Mutating a nanobody against a bacterial retroviral-like aspartic protease

The target is a bacterial protein of the retroviral-like aspartic protease family, or possibly one domain of it.

Target sequence: MGRILTDLKVSNLGDILTNQKEVRSIGIKDALVDTGAAMISLHIEQINELGLKFFRKIQVKTANGPTEKNLYGVARVEIQGREGEFDVLEVADDVPILVGYIVLEQLDFVADTSNQRLIPNPAHGGKYALDLY

Starting nanobody, numbered sequentially along the chain: QVQLVESGGGLVQAGGSLRLSCAASGRTFSIFLMAWFRQAPGKEREFVAAVLRSGYTFYADSVKGRFTISRDNAKNTVFLQMNSLKPEDTAVYYCAAKPKGRSARRSDEYDYWGQGTQVTVSS

Co-folded model of the target and the binder:
């Protein structure tokens, strides 16, 4: 089974909103798209480099029972020129960072498993269609 | 389709406190972010504080530790508690709101603005 990868830029939303001269940002190449995951995830060193702030712990159910995950926020995520704002899930350094379905839905992308790529939503003719209300 | 009404401005002595309120009406359930800006005479409008629907808060450096923004999602109201006020805090304070959308521009990210409320801090 081929993997779907995407490049993205992640920025500190607080820096943007407070009009800072330097906006903390990182470029990430070849992030794994996983429609089975809900959220975007990052490693703690990326979270710290971005200056994202701890928000809360959440419970996540796994096949091995509940586990605790740390949420940080808020990130502005850009993929293929589309932008949105998201909480970030911290994952261990040995776990791949993921782009989950919440990001795809908000930025109006579809995972094209036949061609192993992330594409603009064909149902909208490839136009960026945000929730109108 | 969203109207914002500020209240709570006035005259206060330096070192004093004031609490601003901004009530939103209309199609308010889609509001992602609410913020306060201020504009002193002869200056550009500047960011003060913001709060997301989720509860995240952001502050300009000049007000950190003195101002607290909060939000009551059920009443669609945002508050700005201003403590330890200084004469340089004197300005017209504006409430602003951003619904979800694709605007990425900083000051232009806000679609809705109130009329403003004057805060005057005397020495």
């Amino acid at each position: 089974m081929g993997r779907i990868l995407t490049d993205l830029k992640v920025s500190n939303l607080g820096d943007i909103l407070t009009n800072q001269k330097e906006v903390r940002s990182i470029g990430i190449k070849d992030a794994l798209v996983d429609t089975g995951a809900a959220m975007i995830s990052l490693h703690i060193e990326q979270i710290n480099e971005l200056g994202l702030k701890f928000f809360r712990k959440i419970q996540v159910k796994t096949a091995n029972g509940p586990t605790e995950k740390n949420l940080y926020g808020v990130a502005r995520v850009e993929i293929q020129g589309r932008e949105g704002e998201f909480d970030v899930l911290e994952v261990a350094d040995d776990v791949p960072i993921l782009v989950g379905y919440i990001v795809l839905e908000q930025l109006d992308f579809v995972a094209d498993t036949s061609n192993q790529r992330l594409i603009p939503n064909p149902a909208h003719g490839g136009k960026y269609a945000l929730d109108l209300y | 389709q969203v109207q914002l009404v500020e209240s709570g401005g006035g005259l206060v002595q330096a070192g004093g406190s004031l609490r601003l309120s901004c009530a939103a009406s209309g199609r308010t359930f889609s509001i992602f972010l609410m913020a306060w800006f201020r504009q002193a005479p002869g200056k550009e409008r500047e960011f003060v504080a913001a709060v997301l629907r989720s509860g995240y808060t952001f502050y300009a450096d000049s007000v950190k530790g003195r101002f607290t923004i909060s939000r009551d999602n059920a009443k669609n109201t945002v508050f700005l508690q201003m403590n330890s006020l200084k004469p340089e805090d004197t300005a017209v304070y504006y409430c602003a709101a951003k619904p979800k959308g694709r605007s990425a521009r900083r000051s232009d990210e806000y679609d809705y603005w109130g009329q403003g409320t004057q805060v005057t801090v005397s020495s």

All structures and binding outcomes here are computed predictions, and none has been measured.

What does Y56S, in the binder's CDR2, do to the starting design?

Result: The variant scores below the start. The tyrosine rests against target F55, G73 and V74 and hydrogen bonds to target D87, whereas the serine variant has no reliable predicted pose. In this setting the ring may help to anchor the nanobody, and the start remains the running best.

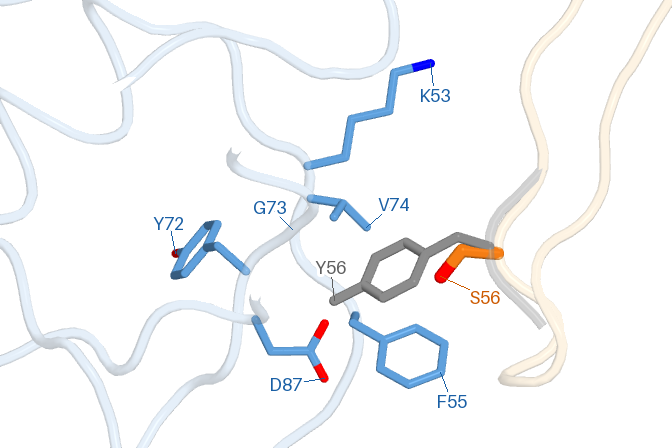
Y56S overlaid on the earlier pose near target F55, G73, V74 and D87, with the old side chain gray, the new one orange and target residues blue. Each close-up shows one of several predicted models, with close polar atoms joined by dashes; the text counts only contacts that most of the models share.

How does R27V, in the binder's CDR1, compare with the running best?

Result: It is expected to hurt. The arginine lies against Y133, the target's final residue, and with valine the complex cannot be modelled with confidence. A short, branched side chain may lack the reach for that contact, so R27 stays.

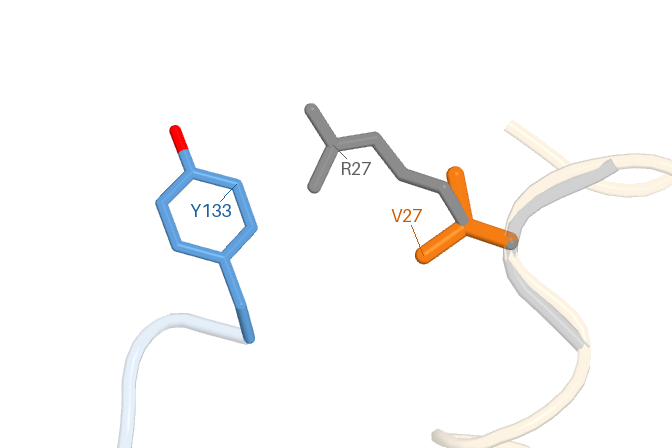
R27V overlaid on the earlier pose, beside target Y133.

What happens with Y110W, in the binder's CDR3?

Result: This variant scores above the running best and replaces it. Tyrosine only grazes L17 on a target helix, while tryptophan packs against it, plausibly because the larger ring offers more nonpolar surface.

The pose also shifts. Binder L33 leaves target L17, binder F58 reaches target L13, and the backbone of binder G101 hydrogen bonds to target Y128. Less favorably, binder E109 comes near target E85, another acid.

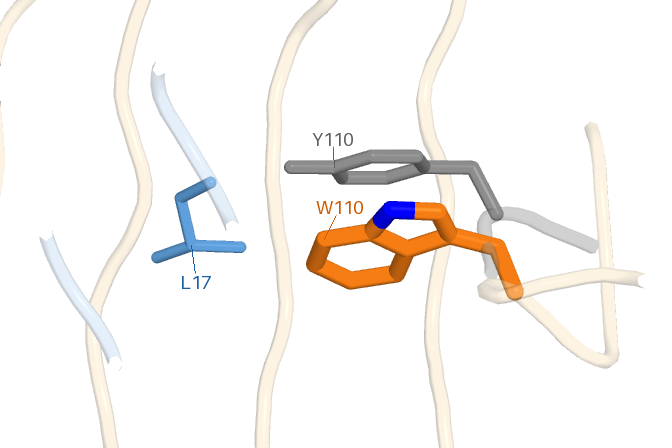
Y110W beside target L17.

With W110 carried forward, what is the effect of G101R in the binder's CDR3?

Result: The variant scores about level with the running best, so glycine stays. Arginine gives up glycine's backbone hydrogen bond to target Y128, but bonds to the backbone of target E105 and Q106 and lies against target Q106, D108 and Y128. Binder E109 also moves away from target E85. A long, positive side chain seems to be tolerated among these acidic residues, though the added contacts bring no net gain.

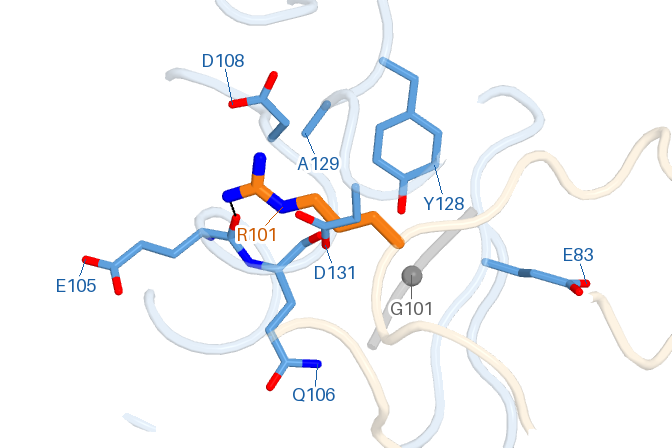
G101R among target E105, Q106, D108 and Y128.

How does Y56S fare in the binder that carries W110?

Result: This time it makes little predicted difference. Tyrosine packs against target F55, G73 and V74 and hydrogen bonds to the G73 backbone. Serine keeps only the F55 contact and bonds to target D87.

Elsewhere, binder K98 forms a salt bridge with target E83, binder P99 meets target L130, and binder E109 draws away from target E85. Binder G101 trades its bond to target Y128 for a backbone bond with target Q106. These changes may offset the lost ring, and the running best keeps Y56.

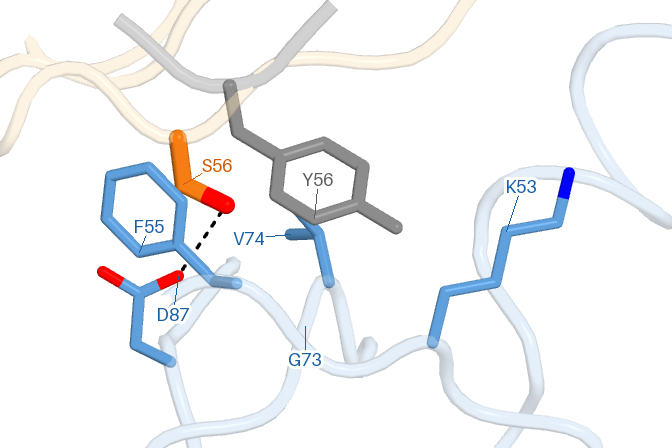
Y56S near target F55, G73, V74 and D87.

What does G101P do in the binder's CDR3?

Result: Proline is expected to hurt and is not kept. It touches target Q106, but the backbone hydrogen bond to target Y128 disappears. Arginine loses that bond without penalty while making others. Proline has no hydrogen to donate and restricts the backbone, either of which could account for the drop.

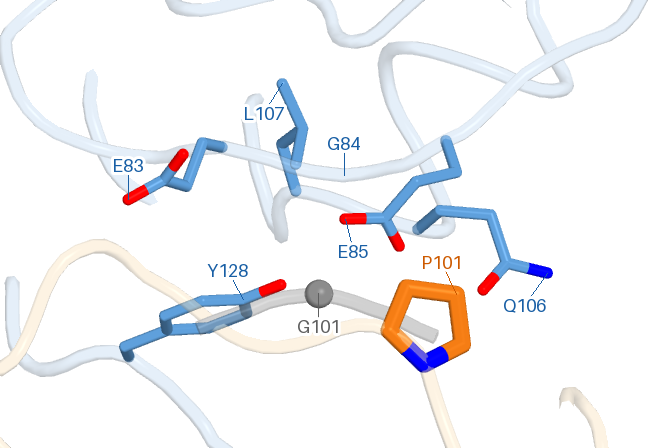
G101P near target Q106, L107 and Y128.

Nearby in the binder's CDR3, how does P99T compare?

Result: The score is essentially unchanged, and P99 stays. Proline makes only a glancing contact with target E85, and threonine an equally faint one with target L130. Binder E109 no longer sits close to target E85, with no evident benefit. Neither side chain at position 99 appears to contribute much in this design.

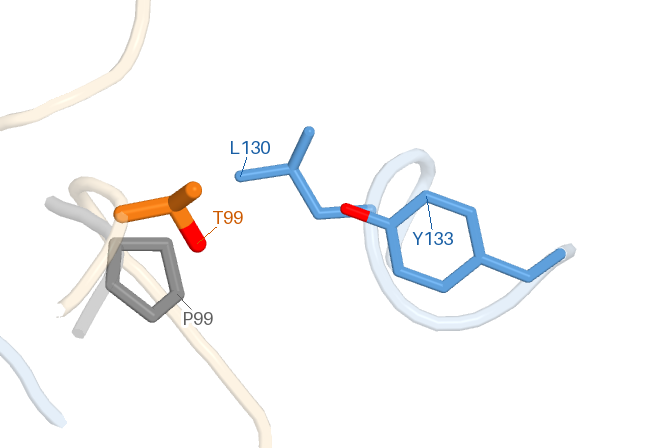
P99T near target L130 and Y133.

What follows from the mutation G101E in the binder?

Result: The variant scores far below the running best. Where glycine bonds through its backbone to target Y128, glutamate leaves the complex without a dependable pose. Target E83, E105 and D108 lie around this site, so charge repulsion is a reasonable inference. Size alone is an unlikely cause, since the longer arginine is tolerated.

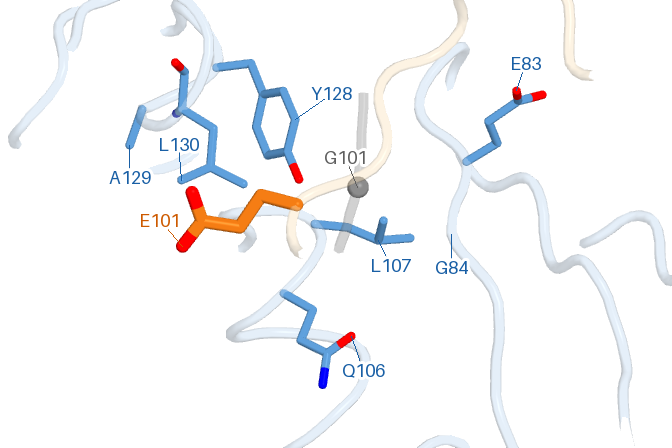
G101E overlaid on the earlier pose, near target E83, Q106 and Y128.

What is the effect of A50M, in the binder's CDR2?

Result: Methionine is expected to hurt a great deal. Alanine just brushes target L17, and the variant yields no trustworthy placement on the target. A faint contact need not mean spare room: binder F47, F58 and W110 already surround that leucine, and a longer side chain may crowd them.

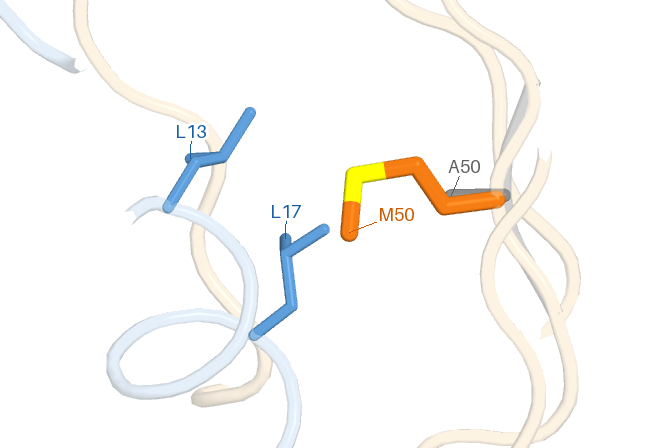
A50M overlaid on the earlier pose, near target L13 and L17.

At the same binder position, what does A50R do?

Result: It too scores far below the running best. Alanine's light touch on target L17 again gives way to an uncertain pose. Arginine would put a charge against a nonpolar patch, but neutral methionine also fares badly, so bulk is the simpler shared explanation. A50 is retained.

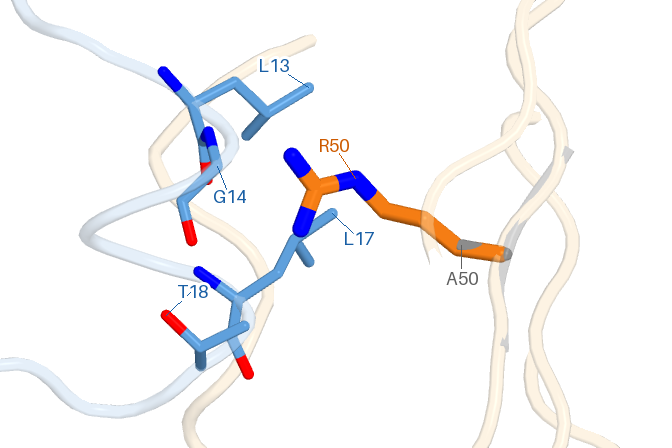
A50R overlaid on the earlier pose, near target L13, G14, L17 and T18.

How does the binder respond to G101D?

Result: The variant scores below the running best. Aspartate loses the backbone hydrogen bond to target Y128 and only skims target Q106, Y128 and L130. New contacts from binder S54 to target F55 and from binder S103 to target Y128 do not make up the difference. Both acids hurt here while arginine does not, which suggests that this part of the target disfavors negative charge.

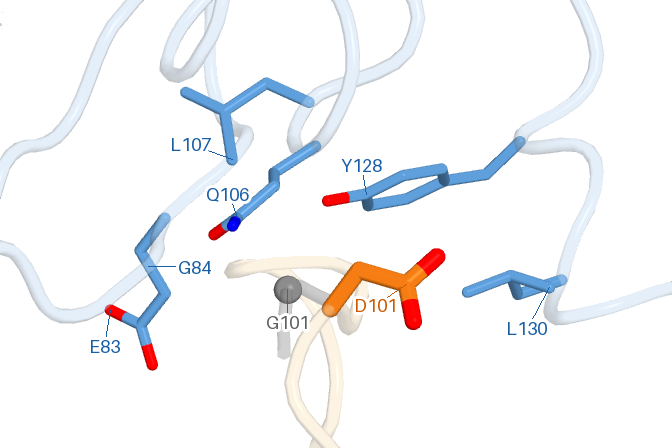
G101D near target E83, Q106, Y128 and L130.

Back in the binder's CDR2, what happens with Y56Q?

Result: The mutation is expected to hurt, so it is set aside. Glutamine preserves tyrosine's hydrogen bond to the target G73 backbone but loses the packing on target F55, G73 and V74. The pose shifts: binder L33 regains target L17 and binder S54 meets target F55, while binder F58 loses target L13 and V74. That hydrogen bond is apparently not enough, and glutamine does not make serine's bond to target D87.

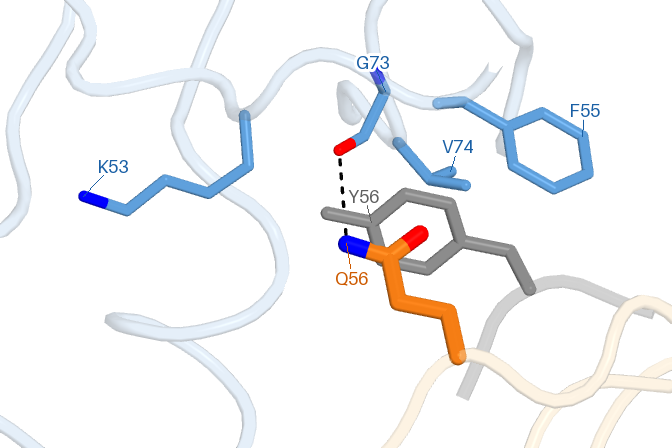
Y56Q near target F55, G73 and V74.

What does W110L do in the binder's CDR3?

Result: Leucine scores far below the running best. Tryptophan packs against target L17, but with leucine no convincing pose emerges. Nonpolar character alone seems insufficient. Tryptophan outscores both tyrosine and leucine, which points to a need for a broad ring that can reach the helix.

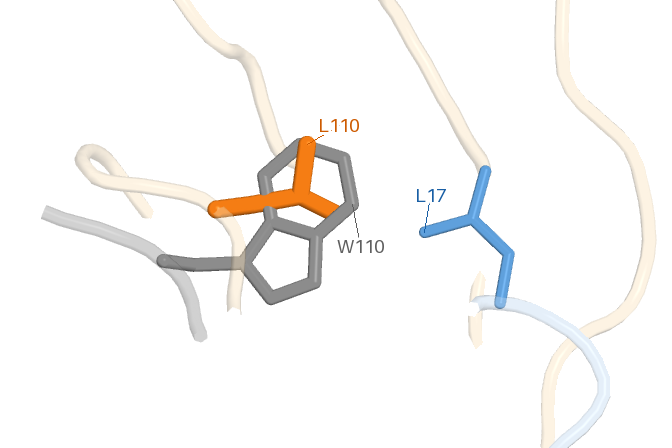
W110L beside target L17.

How does F58L, in the binder's CDR2, compare?

Result: It is expected to help, and the variant becomes the running best. Phenylalanine contacts target L13, G14, L17 and V74, while leucine keeps only L13 and G14. In the binder's CDR3, R102 gains a salt bridge with target E85, and E109 loses both its salt bridge with target R76 and its unfavorable closeness to E85.

The local contacts alone do not explain the gain. Perhaps the smaller side chain lets the nanobody settle into a better pairing of charges.

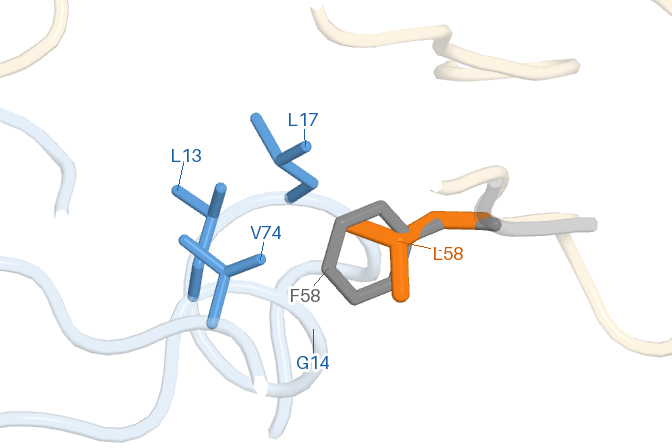
F58L among target L13, G14, L17 and V74.

With L58 and W110 carried forward, what does F29M do in the binder's CDR1?

Result: The variant scores about the same as the running best, and F29 stays. Neither phenylalanine nor methionine makes a lasting contact with the target, which probably explains the indifference. A salt bridge appears between binder D108 and target R76 without improving the outcome.

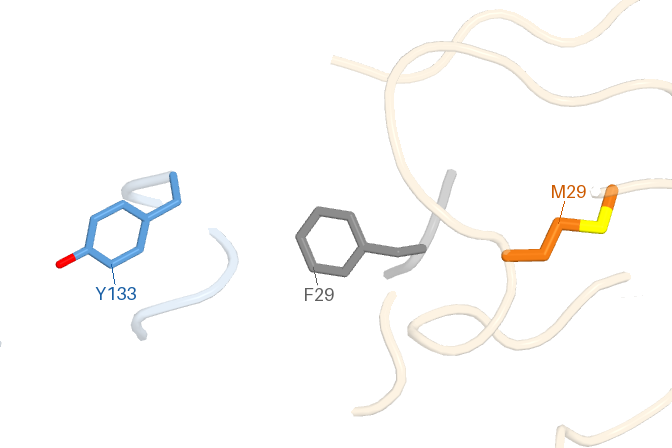
F29M, with target Y133 shown.

How does Y56S fare in the binder that carries both L58 and W110?

Result: Here it scores far above the running best and takes its place. As before, serine gives up tyrosine's packing on target G73 and V74 and its bond to the G73 backbone, keeps target F55, and hydrogen bonds to target D87. Now, however, binder L58 reaches target V74, binder L52 packs against target F86, and binder F32 meets target Q106.

This variant differs from the previous Y56S variant only at position 58, so the benefit of serine depends on that neighbor. Two smaller side chains together may let CDR2 sit closer to the target's strands.

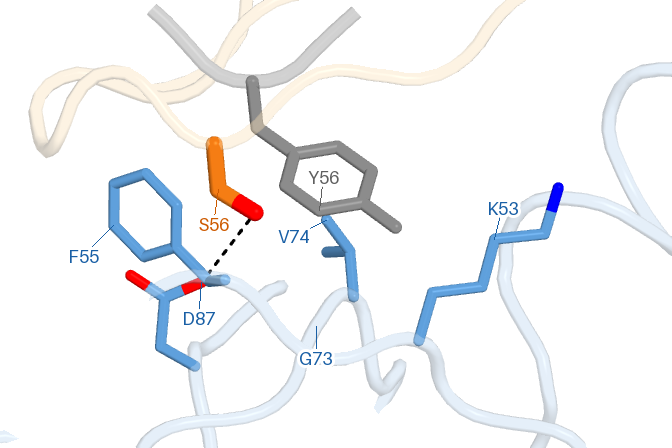
Y56S beside target F55, G73, V74 and D87.

With S56 also carried forward, what is the effect of L58Y in the binder?

Result: Tyrosine is expected to hurt greatly, so leucine stays. Leucine packs against target L13, G14 and V74, whereas tyrosine keeps G14 and picks up L17 but loses the other two. Binder L52 also leaves target F86, and binder G101 loses its backbone bond with target Q106. Leucine outscores both aromatic residues tried here, suggesting that a ring is too bulky for the best fit between the target's helix and strands.

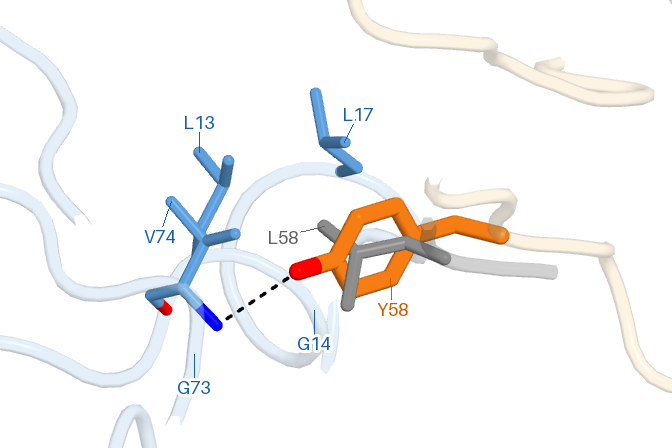
L58Y among target L13, G14, L17 and V74.

The best design overall carries Y56S, F58L and Y110W. It scores far above the start, and its interface is predicted with confidence.

Final sequence: QVQLVESGGGLVQAGGSLRLSCAASGRTFSIFLMAWFRQAPGKEREFVAAVLRSGSTLYADSVKGRFTISRDNAKNTVFLQMNSLKPEDTAVYYCAAKPKGRSARRSDEWDYWGQGTQVTVSS

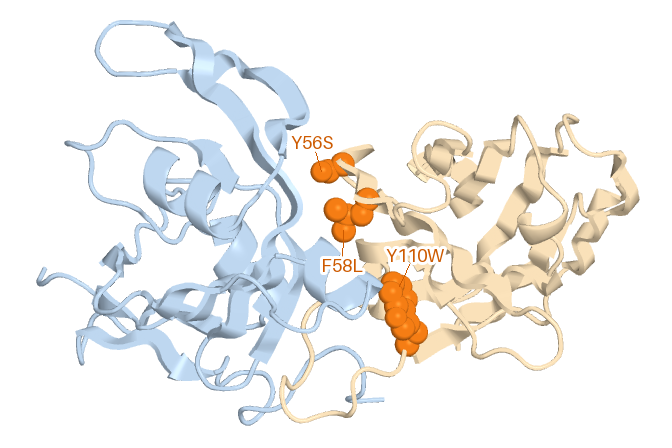
The final complex, with the target pale blue, the binder pale orange and the side chains that differ from the start as orange spheres.

What does this target want from a binder? The predictions favor well-fitted nonpolar side chains on the target helix bearing L13, G14, L17 and T18. That means a broad tryptophan at binder position 110, a leucine at 58 and a small alanine at 50, with framework F47 also covering the helix. On the target's strands, binder L52 packs against V74, E85 and F86, while binder S54 and S56 hydrogen bond to D87 in a target loop. Serine at 56 is favored only alongside L58 and W110, having hurt in the starting design and made little difference with W110 alone.

In the modelled complex, the binder's CDR3 adds backbone hydrogen bonds from G101, R102 and A104 to target Q106, E83 and G81, respectively. Binder R102 also forms salt bridges with target E83 and E85. Some like charges remain close, with binder K98 and R102 near target R76 and binder K64 near target K53, and no variant mutates these residues.

In the backgrounds tested, the predictions favor glycine or arginine at binder position 101, and the swaps at 29 and 99 matter little. They disfavor acids or proline at 101, long side chains at 50, aromatic rings at 58, glutamine at 56, valine at 27 and leucine at 110.